The target is the biopolymer transporter ExbD from Zunongwangia: MGINAQSSIENNNVFYLNVFINANKTIYVEEEKTSFQDVQNQVTKMLRKQPFKLDQQIIFRIFGDKDLDMGYIIDVNAEMRKAIQENIKTERYLLETKKLNIDGQNWFQKIDLKALKQ

The starting antibody Fv, numbered sequentially along its heavy (H:) and light (L:) chains: VH: EVQLVESGGGLVQPGRSLKLSCLASGSTSSIGQMKWIRQAPGKGLEWVASIYRDTGNTYYADTVKGRFTISRDNARNTLYLQMTSLRSEDTALYYCAALPSPAYLEAIYFWGPGTVVTVSS VL: EIVLTQSPTTMAASPGEKVTLNCLASSSVDIITWYQQKSGASPKLWIYGTSNLASGVPNRFSGSGSGTSYSLAISSMEAEDVATYYCLHDLNGNTGTFGAGTKLELK

Predicted starting complex, target first:
């Protein structure tokens, strides 16, 4: 059992917000299928569910199919950053989603983050 | 921790200008947004203006739009409020306020003691 | 513009009484933040994100609400709770307006 891709704190001062993009440009903000136009609003909703902590760092993680146009990934990241108006460290992971049989539904349960860290 | 100290308040005639300053000290790298908030004598709190650290985006209350300008000097850790065309209803104690990163919850954690602006003839 | 109406304007409570302060928004908001201000002092963050207590706030305080109707409650009034309480709405990370405040006094 690997690290769940869902919103989690891996240590006391870091909160990860995770986005998945499949080969067909379908976007999931955490477990919620999200249109490109709604990315900003959905990220805002997810951030507002978190307990406030003065020393908490927020990190965005984008998990995308390796064959996606990088411009599309950049555009999704820009929509995410509009939610907070702050420079947010973003980690990007490229996946062979067809080889791994990952389609989006429950995508976070299918990812072993430890195996992907580089 | 963050400390905020305002200065520049005083007595001015209507129509004149005044510039307020707010010096931030302590863990200032943790500040994601700063604001000016005012309180007229015996009255409630009124938001005046905000500035985000990273984007530099500014926002103003309708009552001051076009007359007041919020700005900051990152190198000096100083927030400013340039006030022009002052009116008697601008008379208030002006607070400098700061929100730690992440500032998206609008949780105004740090407040200065305020500086008094009196606009009267 | 969203207007916040706080009620009551003034409230008196005896030690031990349950207190509820209300904040009504003119249209739906997603977060209300509360500030405590004692006479002669700067405001203090009290409740953020509608229901989360700021550091140092006693557990007798709570916040709740959704849509247009929000409240701050004190399960058992204490003398140190005498203050004016302000609500502030938050709209997509932009500061909205403060309510006019509720002055809480000791009966």
């Amino acid at each position: 059992m690997g690290i769940n891709a869902q919103s989690s704190i891996e240590n006391n001062n870091v909160f990860y917000l995770n986005v998945f993009i499949n080969a067909n440009k379908t976007i999931y903000v955490e477990e919620e299928k999200t249109s490109f136009q709604d990315v900003q609003n959905q990220v805002t909703k997810m951030l507002r569910k978190q307990p406030f902590k003065l020393d908490q760092q927020i990190i965005f993680r984008i998990f995308g199919d390796k064959d996606l146009d990088m411009g599309y990934i950049i555009d999704v990241n820009a929509e995410m950053r509009k939610a907070i108006q702050e420079n947010i460290k973003t980690e990007r992971y490229l996946l062979e989603t067809k080889k791994l049989n990952i389609d989006g539904q429950n995508w976070f349960q299918k990812i072993d983050l430890k195996a992907l860290k580089q | 921790e963050v400390q905020l100290v305002e200065s520049g308040g005083g007595l001015v005639q209507p129509g004149r200008s005044l510039k307020l300053s707010c010096l931030a000290s302590g863990s200032t790298s943790s500040i994601g947004q700063m604001k000016w908030i005012r309180q007229a004598p015996g009255k409630g709190l009124e938001w005046v203006a905000s500035i985000y650290r990273d984007t530099g985006n500014t926002y103003y209350a309708d009552t001051v739009k076009g007359r007041f300008t919020i700005s900051r000097d990152n190198a000096r850790n100083t927030l400013y409020l340039q006030m022009t065309s002052l009116r008697s209803e601008d008379t208030a104690l002006y607070y400098c306020a700061a929100l730690p990163s992440p500032a998206y919850l609008e949780a105004i954690y740090f407040w200065g003691p305020g500086t008094v602006v009196t606009v009267s003839s | 513009e969203i207007v916040l109406t706080q009620s009551p304007t003034t409230m008196a409570a005896s030690p031990g009484e349950k207190v509820t302060l209300n904040c009504l928004a003119s249209s739906s908001v997603d977060i209300i933040t509360w500030y405590q201000q004692k006479s002669g002092a700067s405001p203090k963050l009290w409740i953020y994100g509608t229901s989360n207590l700021a550091s140092g706030v006693p557990n007798r305080f709570s916040g709740s609400g959704s849509g247009t109707s929000y409240s701050l409650a004190i399960s058992s009034m204490e003398a140190e709770d005498v203050a004016t309480y302000y609500c502030l709405h938050d709209l997509n990370g932009n500061t909205g307006t403060f309510g006019a405040g509720t002055k809480l006094e000791l009966k």

Every structure and binding outcome here is computed, not measured.

## Trial 1

Q: Good or bad for predicted binding: H:Asn57→Gln, L:Tyr48→Phe and L:Leu91→Lys together?

A: Very bad. In the template, the best design so far, H:Asn57 hydrogen-bonds to target Gln85, L:Tyr48 lies against target Phe52 and bonds to its backbone, and L:Leu91 grazes target Arg48. The variant has no reliable modelled placement. Removing a hydroxyl or putting lysine near arginine could hurt, but no single swap can be blamed.

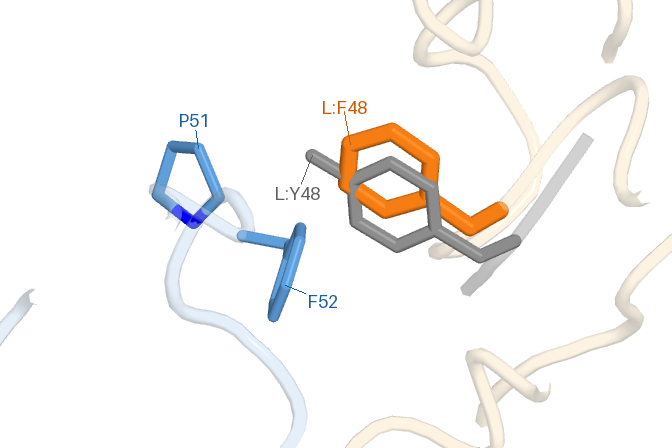
L:Tyr48→Phe beside target Pro51 and Phe52, with the old side chain gray, the new one orange and target residues blue. These views use one predicted model apiece and draw its polar contacts as dashes; the discussion ignores those that don't recur across predictions.

## Trial 2

Q: Where does H:Tyr104→Leu stand against the template in predicted binding?

A: Ahead. In CDR-H3, the third heavy-chain binding loop, tyrosine touches target Leu47, Arg48, Ile58 and Ile84. Leucine keeps Ile84 and reaches target Phe52. A smaller side chain may fit this largely hydrophobic patch more comfortably. The swap joins the template.

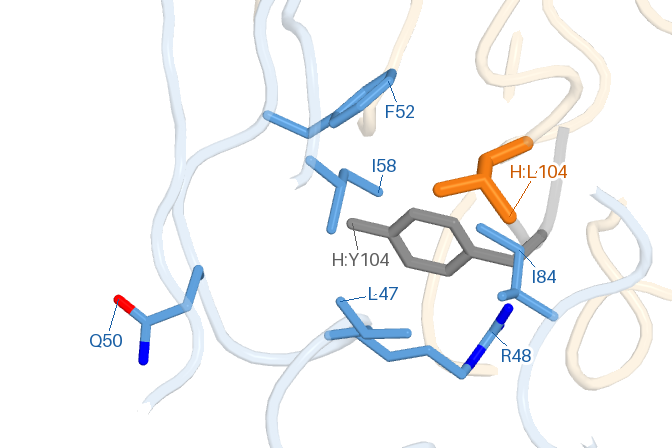
H:Tyr104→Leu among target Leu47, Arg48, Gln50, Phe52, Ile58 and Ile84.

## Trial 3

Q: Is modelled binding stronger or weaker with L:Tyr48→Thr?

A: Much stronger. In the current template, this framework tyrosine only skims target Phe52, Lys53 and Leu54. Threonine nestles against Phe52, as H:Pro100 and H:Ala107 now do, while H:Leu104 lets go of it. The salt bridge to target Arg48 from L:Asp90 gives way to one from H:Glu106. Removing bulk seems to let Phe52 settle between the chains. The swap is kept.

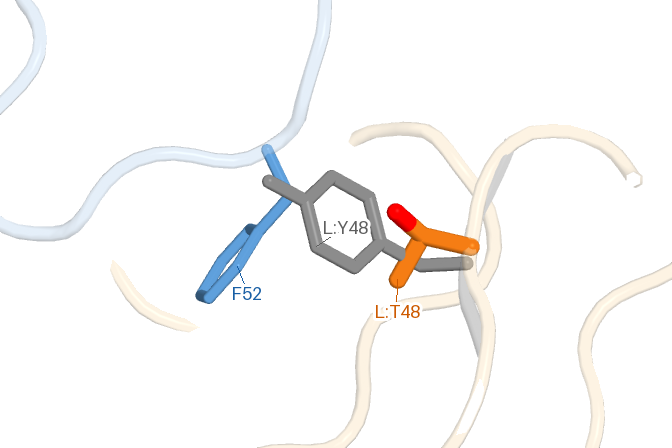
L:Tyr48→Thr beside target Phe52, with the old binder laid onto the new pose.

## Trial 4

Q: With H:Ala103→Asn, H:Ala107→Tyr and L:Asn52→Met, is affinity predicted to be lost or gained?

A: Lost, heavily. In the template, the H:Ala103 backbone bonds to target Glu86, H:Ala107 touches target Phe52, and L:Asn52 meets target Pro51. The variant yields no trustworthy complex. All three side chains grow, so crowding is plausible, though its source is unresolved.

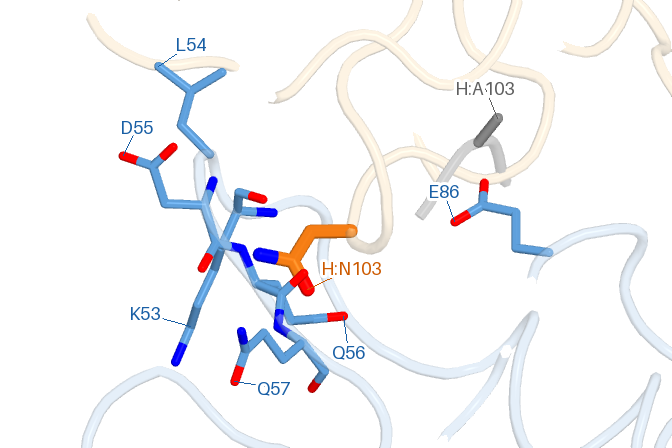
H:Ala103→Asn near target Lys53 through Gln57 and Glu86, with the variant laid onto the earlier design's pose.

## Trial 5

Q: If the template acquires H:Tyr52→Asn, which way does computed binding move?

A: Sharply downward. This CDR-H2 tyrosine rests against target Gln85. Asparagine keeps that contact and adds a hydrogen bond to its backbone, while H:Asp54 loses target Asn87 and L:Leu91 loses target Arg48. The contacts hardly explain so large a drop; perhaps the broad ring supports the surrounding loop.

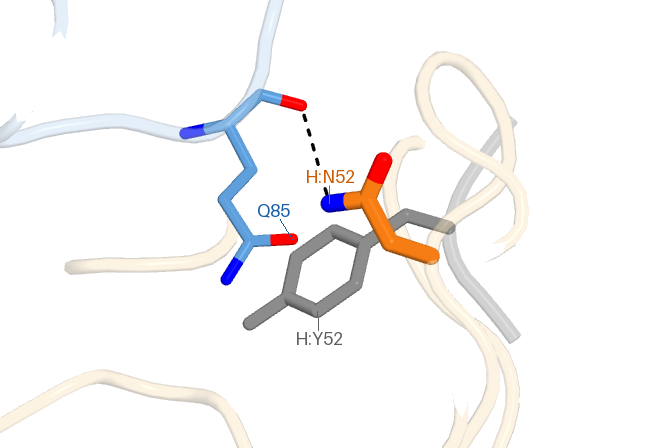
H:Tyr52→Asn beside target Gln85.

## Trial 6

Q: Suppose we need predicted binding at least as good as the template's. Does H:Ala103→Ser clear that bar?

A: Yes, it roughly matches it. Serine retains alanine's backbone bond to target Glu86 and adds one through its hydroxyl. However, H:Ser101 loses its own bond to Glu86, so one partner may simply replace another. The template is unchanged.

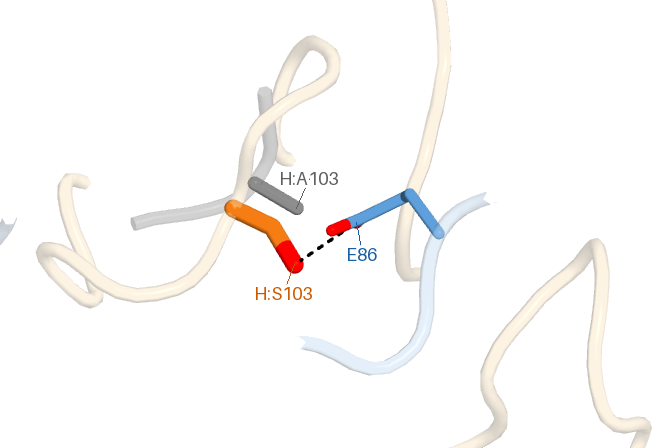
H:Ala103→Ser beside target Glu86.

## Trial 7

Q: Is H:Tyr52→Phe good or bad for modelled binding?

A: Neither. Both rings lie against target Gln85. Set beside the asparagine result, this suggests that the ring matters and the hydroxyl is dispensable. The template keeps its tyrosine.

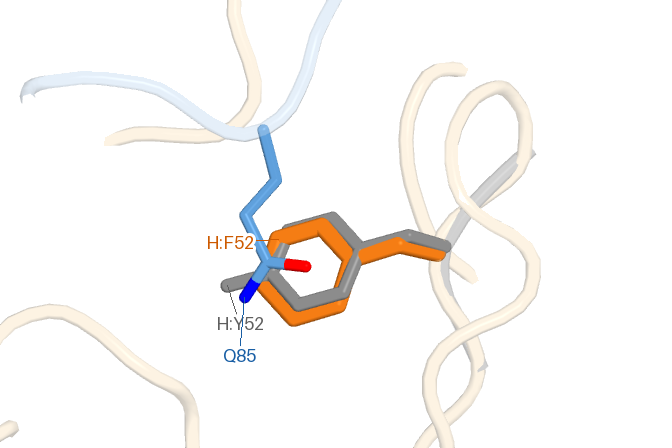
H:Tyr52→Phe beside target Gln85.

## Trial 8

Q: Where does the combination of H:Tyr52→Phe, H:Ala103→Ser and H:Leu104→His stand in predicted binding?

A: Ahead of the template. H:Phe52 stays against target Gln85, and H:Ser103 again adds a bond to target Glu86 as H:Ser101 loses one. Where leucine touches only target Ile84, histidine also contacts target Leu47 and Arg48, bonding to the Leu47 backbone and, through its own backbone, to Arg48. The H:Glu106 salt bridge disappears.

A compact ring that can hydrogen-bond plausibly suits this mixed surface. The other two swaps are neutral alone, but histidine is never tried alone, so the gain belongs to the trio. All three are carried forward.

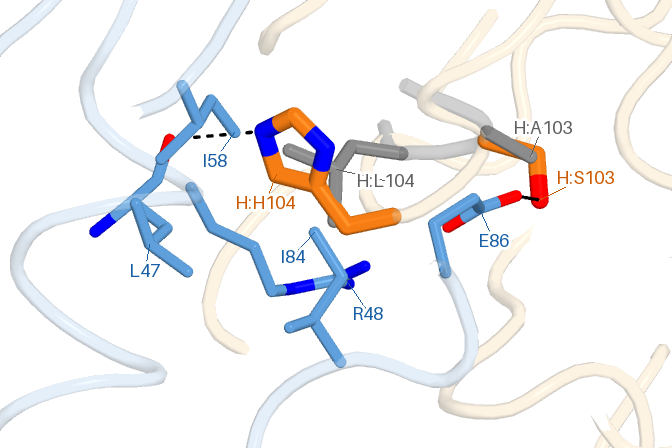
H:Leu104→His and H:Ala103→Ser among target Leu47, Arg48, Ile58, Ile84 and Glu86.

## Trial 9

Q: Stronger or weaker: what is the prediction for L:Asp90→Tyr?

A: Weaker. This CDR-L3 aspartate bonds through its backbone to target Arg48. Tyrosine only brushes the arginine, and neighbouring L:Leu91 loses it too. The ring may disturb the loop's position.

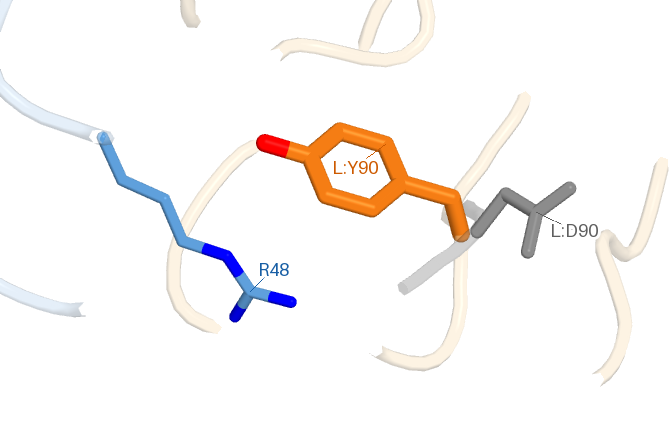
L:Asp90→Tyr beside target Arg48.

## Trial 10

Q: Does L:Asp90→Trp lose or gain computed affinity?

A: It loses affinity. The backbone bond to target Arg48 goes, and tryptophan finds no lasting target contact. Both H:His104 and L:Leu91 also lose Arg48, suggesting that bulk here unsettles the arginine's whole neighbourhood.

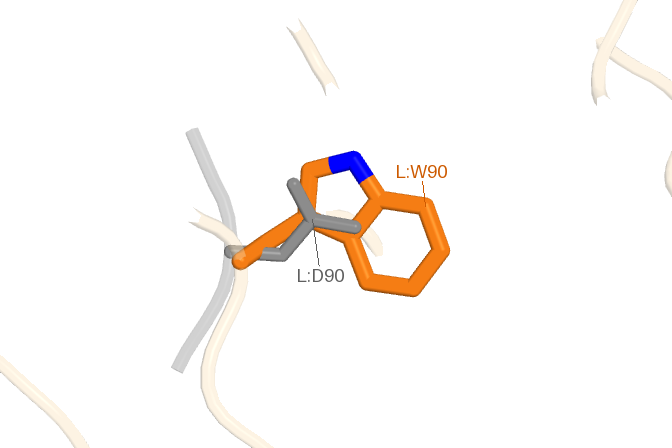
L:Asp90→Trp, with no target residue close enough to be drawn.

## Trial 11

Q: Give the template L:Asn52→Trp. Which way is binding expected to move?

A: Downward. In CDR-L2, asparagine touches target Pro51, whereas tryptophan spreads across target Lys49, Gln50 and Pro51. Meanwhile, H:His104 no longer presses against target Arg48. The added surface may come at the expense of a better fit nearby.

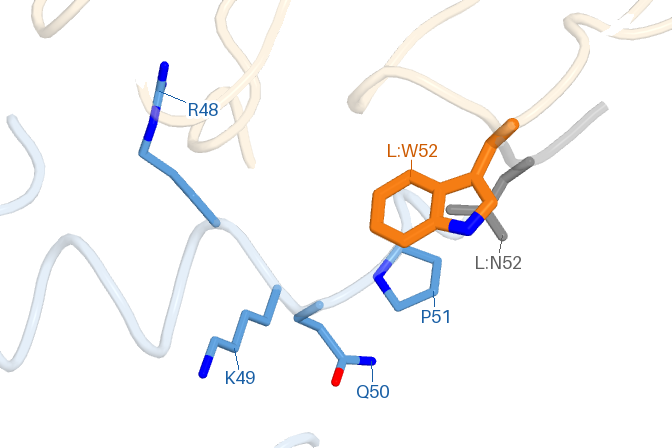
L:Asn52→Trp beside target Arg48, Lys49, Gln50 and Pro51.

## Trial 12

Q: Is H:Tyr109→Ile predicted to bind at least as well as the template?

A: No, it falls short. This CDR-H3 tyrosine spans target Phe52 and Leu54, but isoleucine reaches only Phe52. Also, L:Leu45 loses Phe52 and H:Pro102 loses target Gln56. Hydrophobicity alone seems insufficient without the ring's reach.

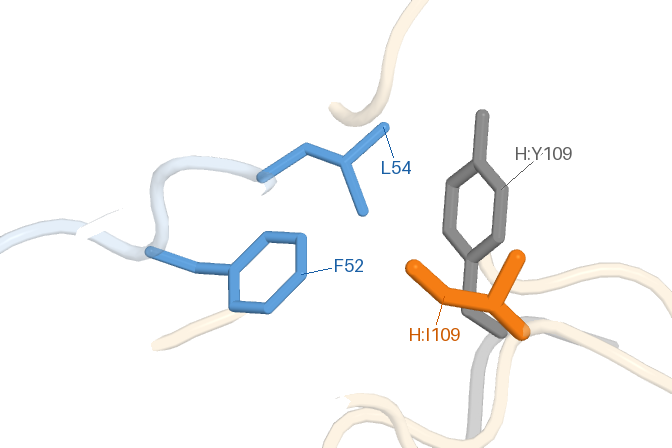
H:Tyr109→Ile beside target Phe52 and Leu54.

## Trial 13

Q: Taken together, are H:Ser101→Ile, H:Glu106→Asp and L:Asp30→Thr good or bad for predicted binding?

A: Very bad. Isoleucine puts a nonpolar group against target Glu86, which serine only grazes. Either acid at H:106 makes scant contact with target Arg48. Threonine removes the L:Asp30 salt bridge to Arg48, and H:His104 and L:Leu91 stop pressing against that arginine. Poorer surroundings for both target charges could explain the drop, but the swaps cannot be separated.

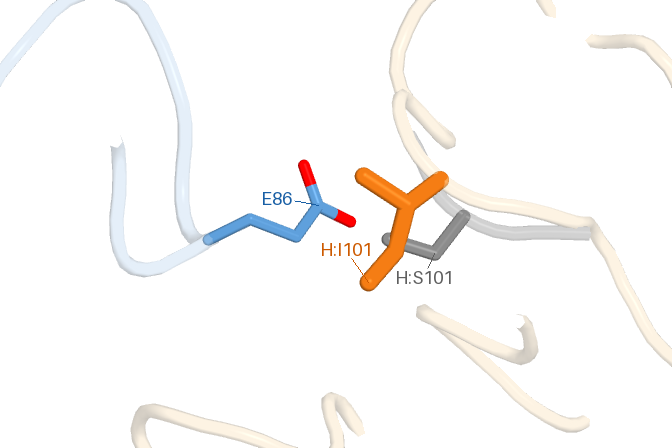
H:Ser101→Ile beside target Glu86.

## Trial 14

Q: Where does L:Asp90→Gln stand against the template in modelled binding?

A: About level. Glutamine preserves the backbone bond to target Arg48 that both aromatic replacements lose. The negative charge therefore looks optional, provided the backbone stays in place. The template retains aspartate.

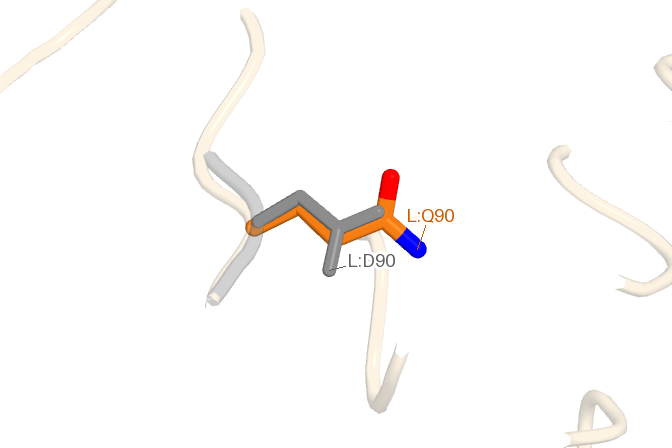
L:Asp90→Gln, with no target residue near enough to appear.

## Trial 15

Q: With H:Tyr59→Ala, H:Tyr109→Asn and L:Leu91→Ser, is predicted binding stronger or weaker?

A: Much weaker. H:Tyr59 hydrogen-bonds to target Gln85, H:Tyr109 covers target Phe52 and Leu54, and L:Leu91 leans on target Arg48. None of the smaller replacements holds a steady target contact, and L:Leu45 loses Phe52 as well. Three regions lose support at once, so each swap's share is unknown.

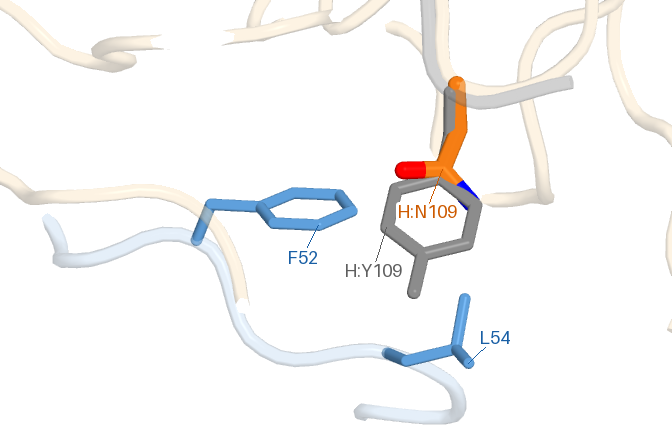
H:Tyr109→Asn near target Phe52 and Leu54.

## What the predictions favor

The best design comes from trial 8. It carries H:Tyr52→Phe, H:Ala103→Ser, H:Tyr104→His and L:Tyr48→Thr, and is predicted to bind far better than the start, with a confidently modelled interface.

Its sequence is: VH: EVQLVESGGGLVQPGRSLKLSCLASGSTSSIGQMKWIRQAPGKGLEWVASIFRDTGNTYYADTVKGRFTISRDNARNTLYLQMTSLRSEDTALYYCAALPSPSHLEAIYFWGPGTVVTVSS VL: EIVLTQSPTTMAASPGEKVTLNCLASSSVDIITWYQQKSGASPKLWITGTSNLASGVPNRFSGSGSGTSYSLAISSMEAEDVATYYCLHDLNGNTGTFGAGTKLELK

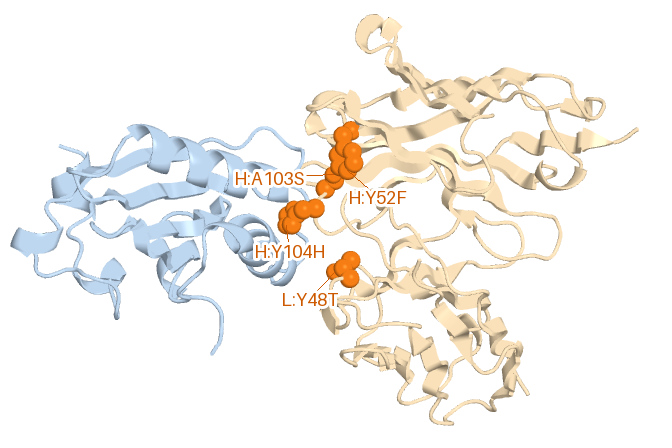
The final complex, with the target pale blue, the binder pale orange and side chains that differ from the start as orange spheres.

Around target Phe52 and Leu54, the predictions favor a close, mostly nonpolar fit: small threonine at L:48, a broad tyrosine at H:109, and support from H:Pro100, H:Leu105, H:Ala107 and L:Leu45.

Around target Leu47, Arg48 and Ile84, they favor something smaller than tyrosine at H:104, with histidine in the best combination. Arg48 also takes a salt bridge from L:Asp30, nonpolar contact from L:Ile31 and L:Leu91, and a backbone bond from L:90, where aspartate or glutamine serves.

Along target Gln85, Glu86 and Asn87, they favor an aromatic ring at H:52 and accept alanine or serine at H:103. H:Asp54, H:Thr55, H:Asn57 and H:Tyr59 supply hydrogen bonds, though none is tested alone.

The predictions argue against large rings at L:90, tryptophan at L:52, and trading the rings at H:52 or H:109 for smaller side chains. An extra contact is a poor guide by itself, since it can come with the loss of others, especially around target Arg48.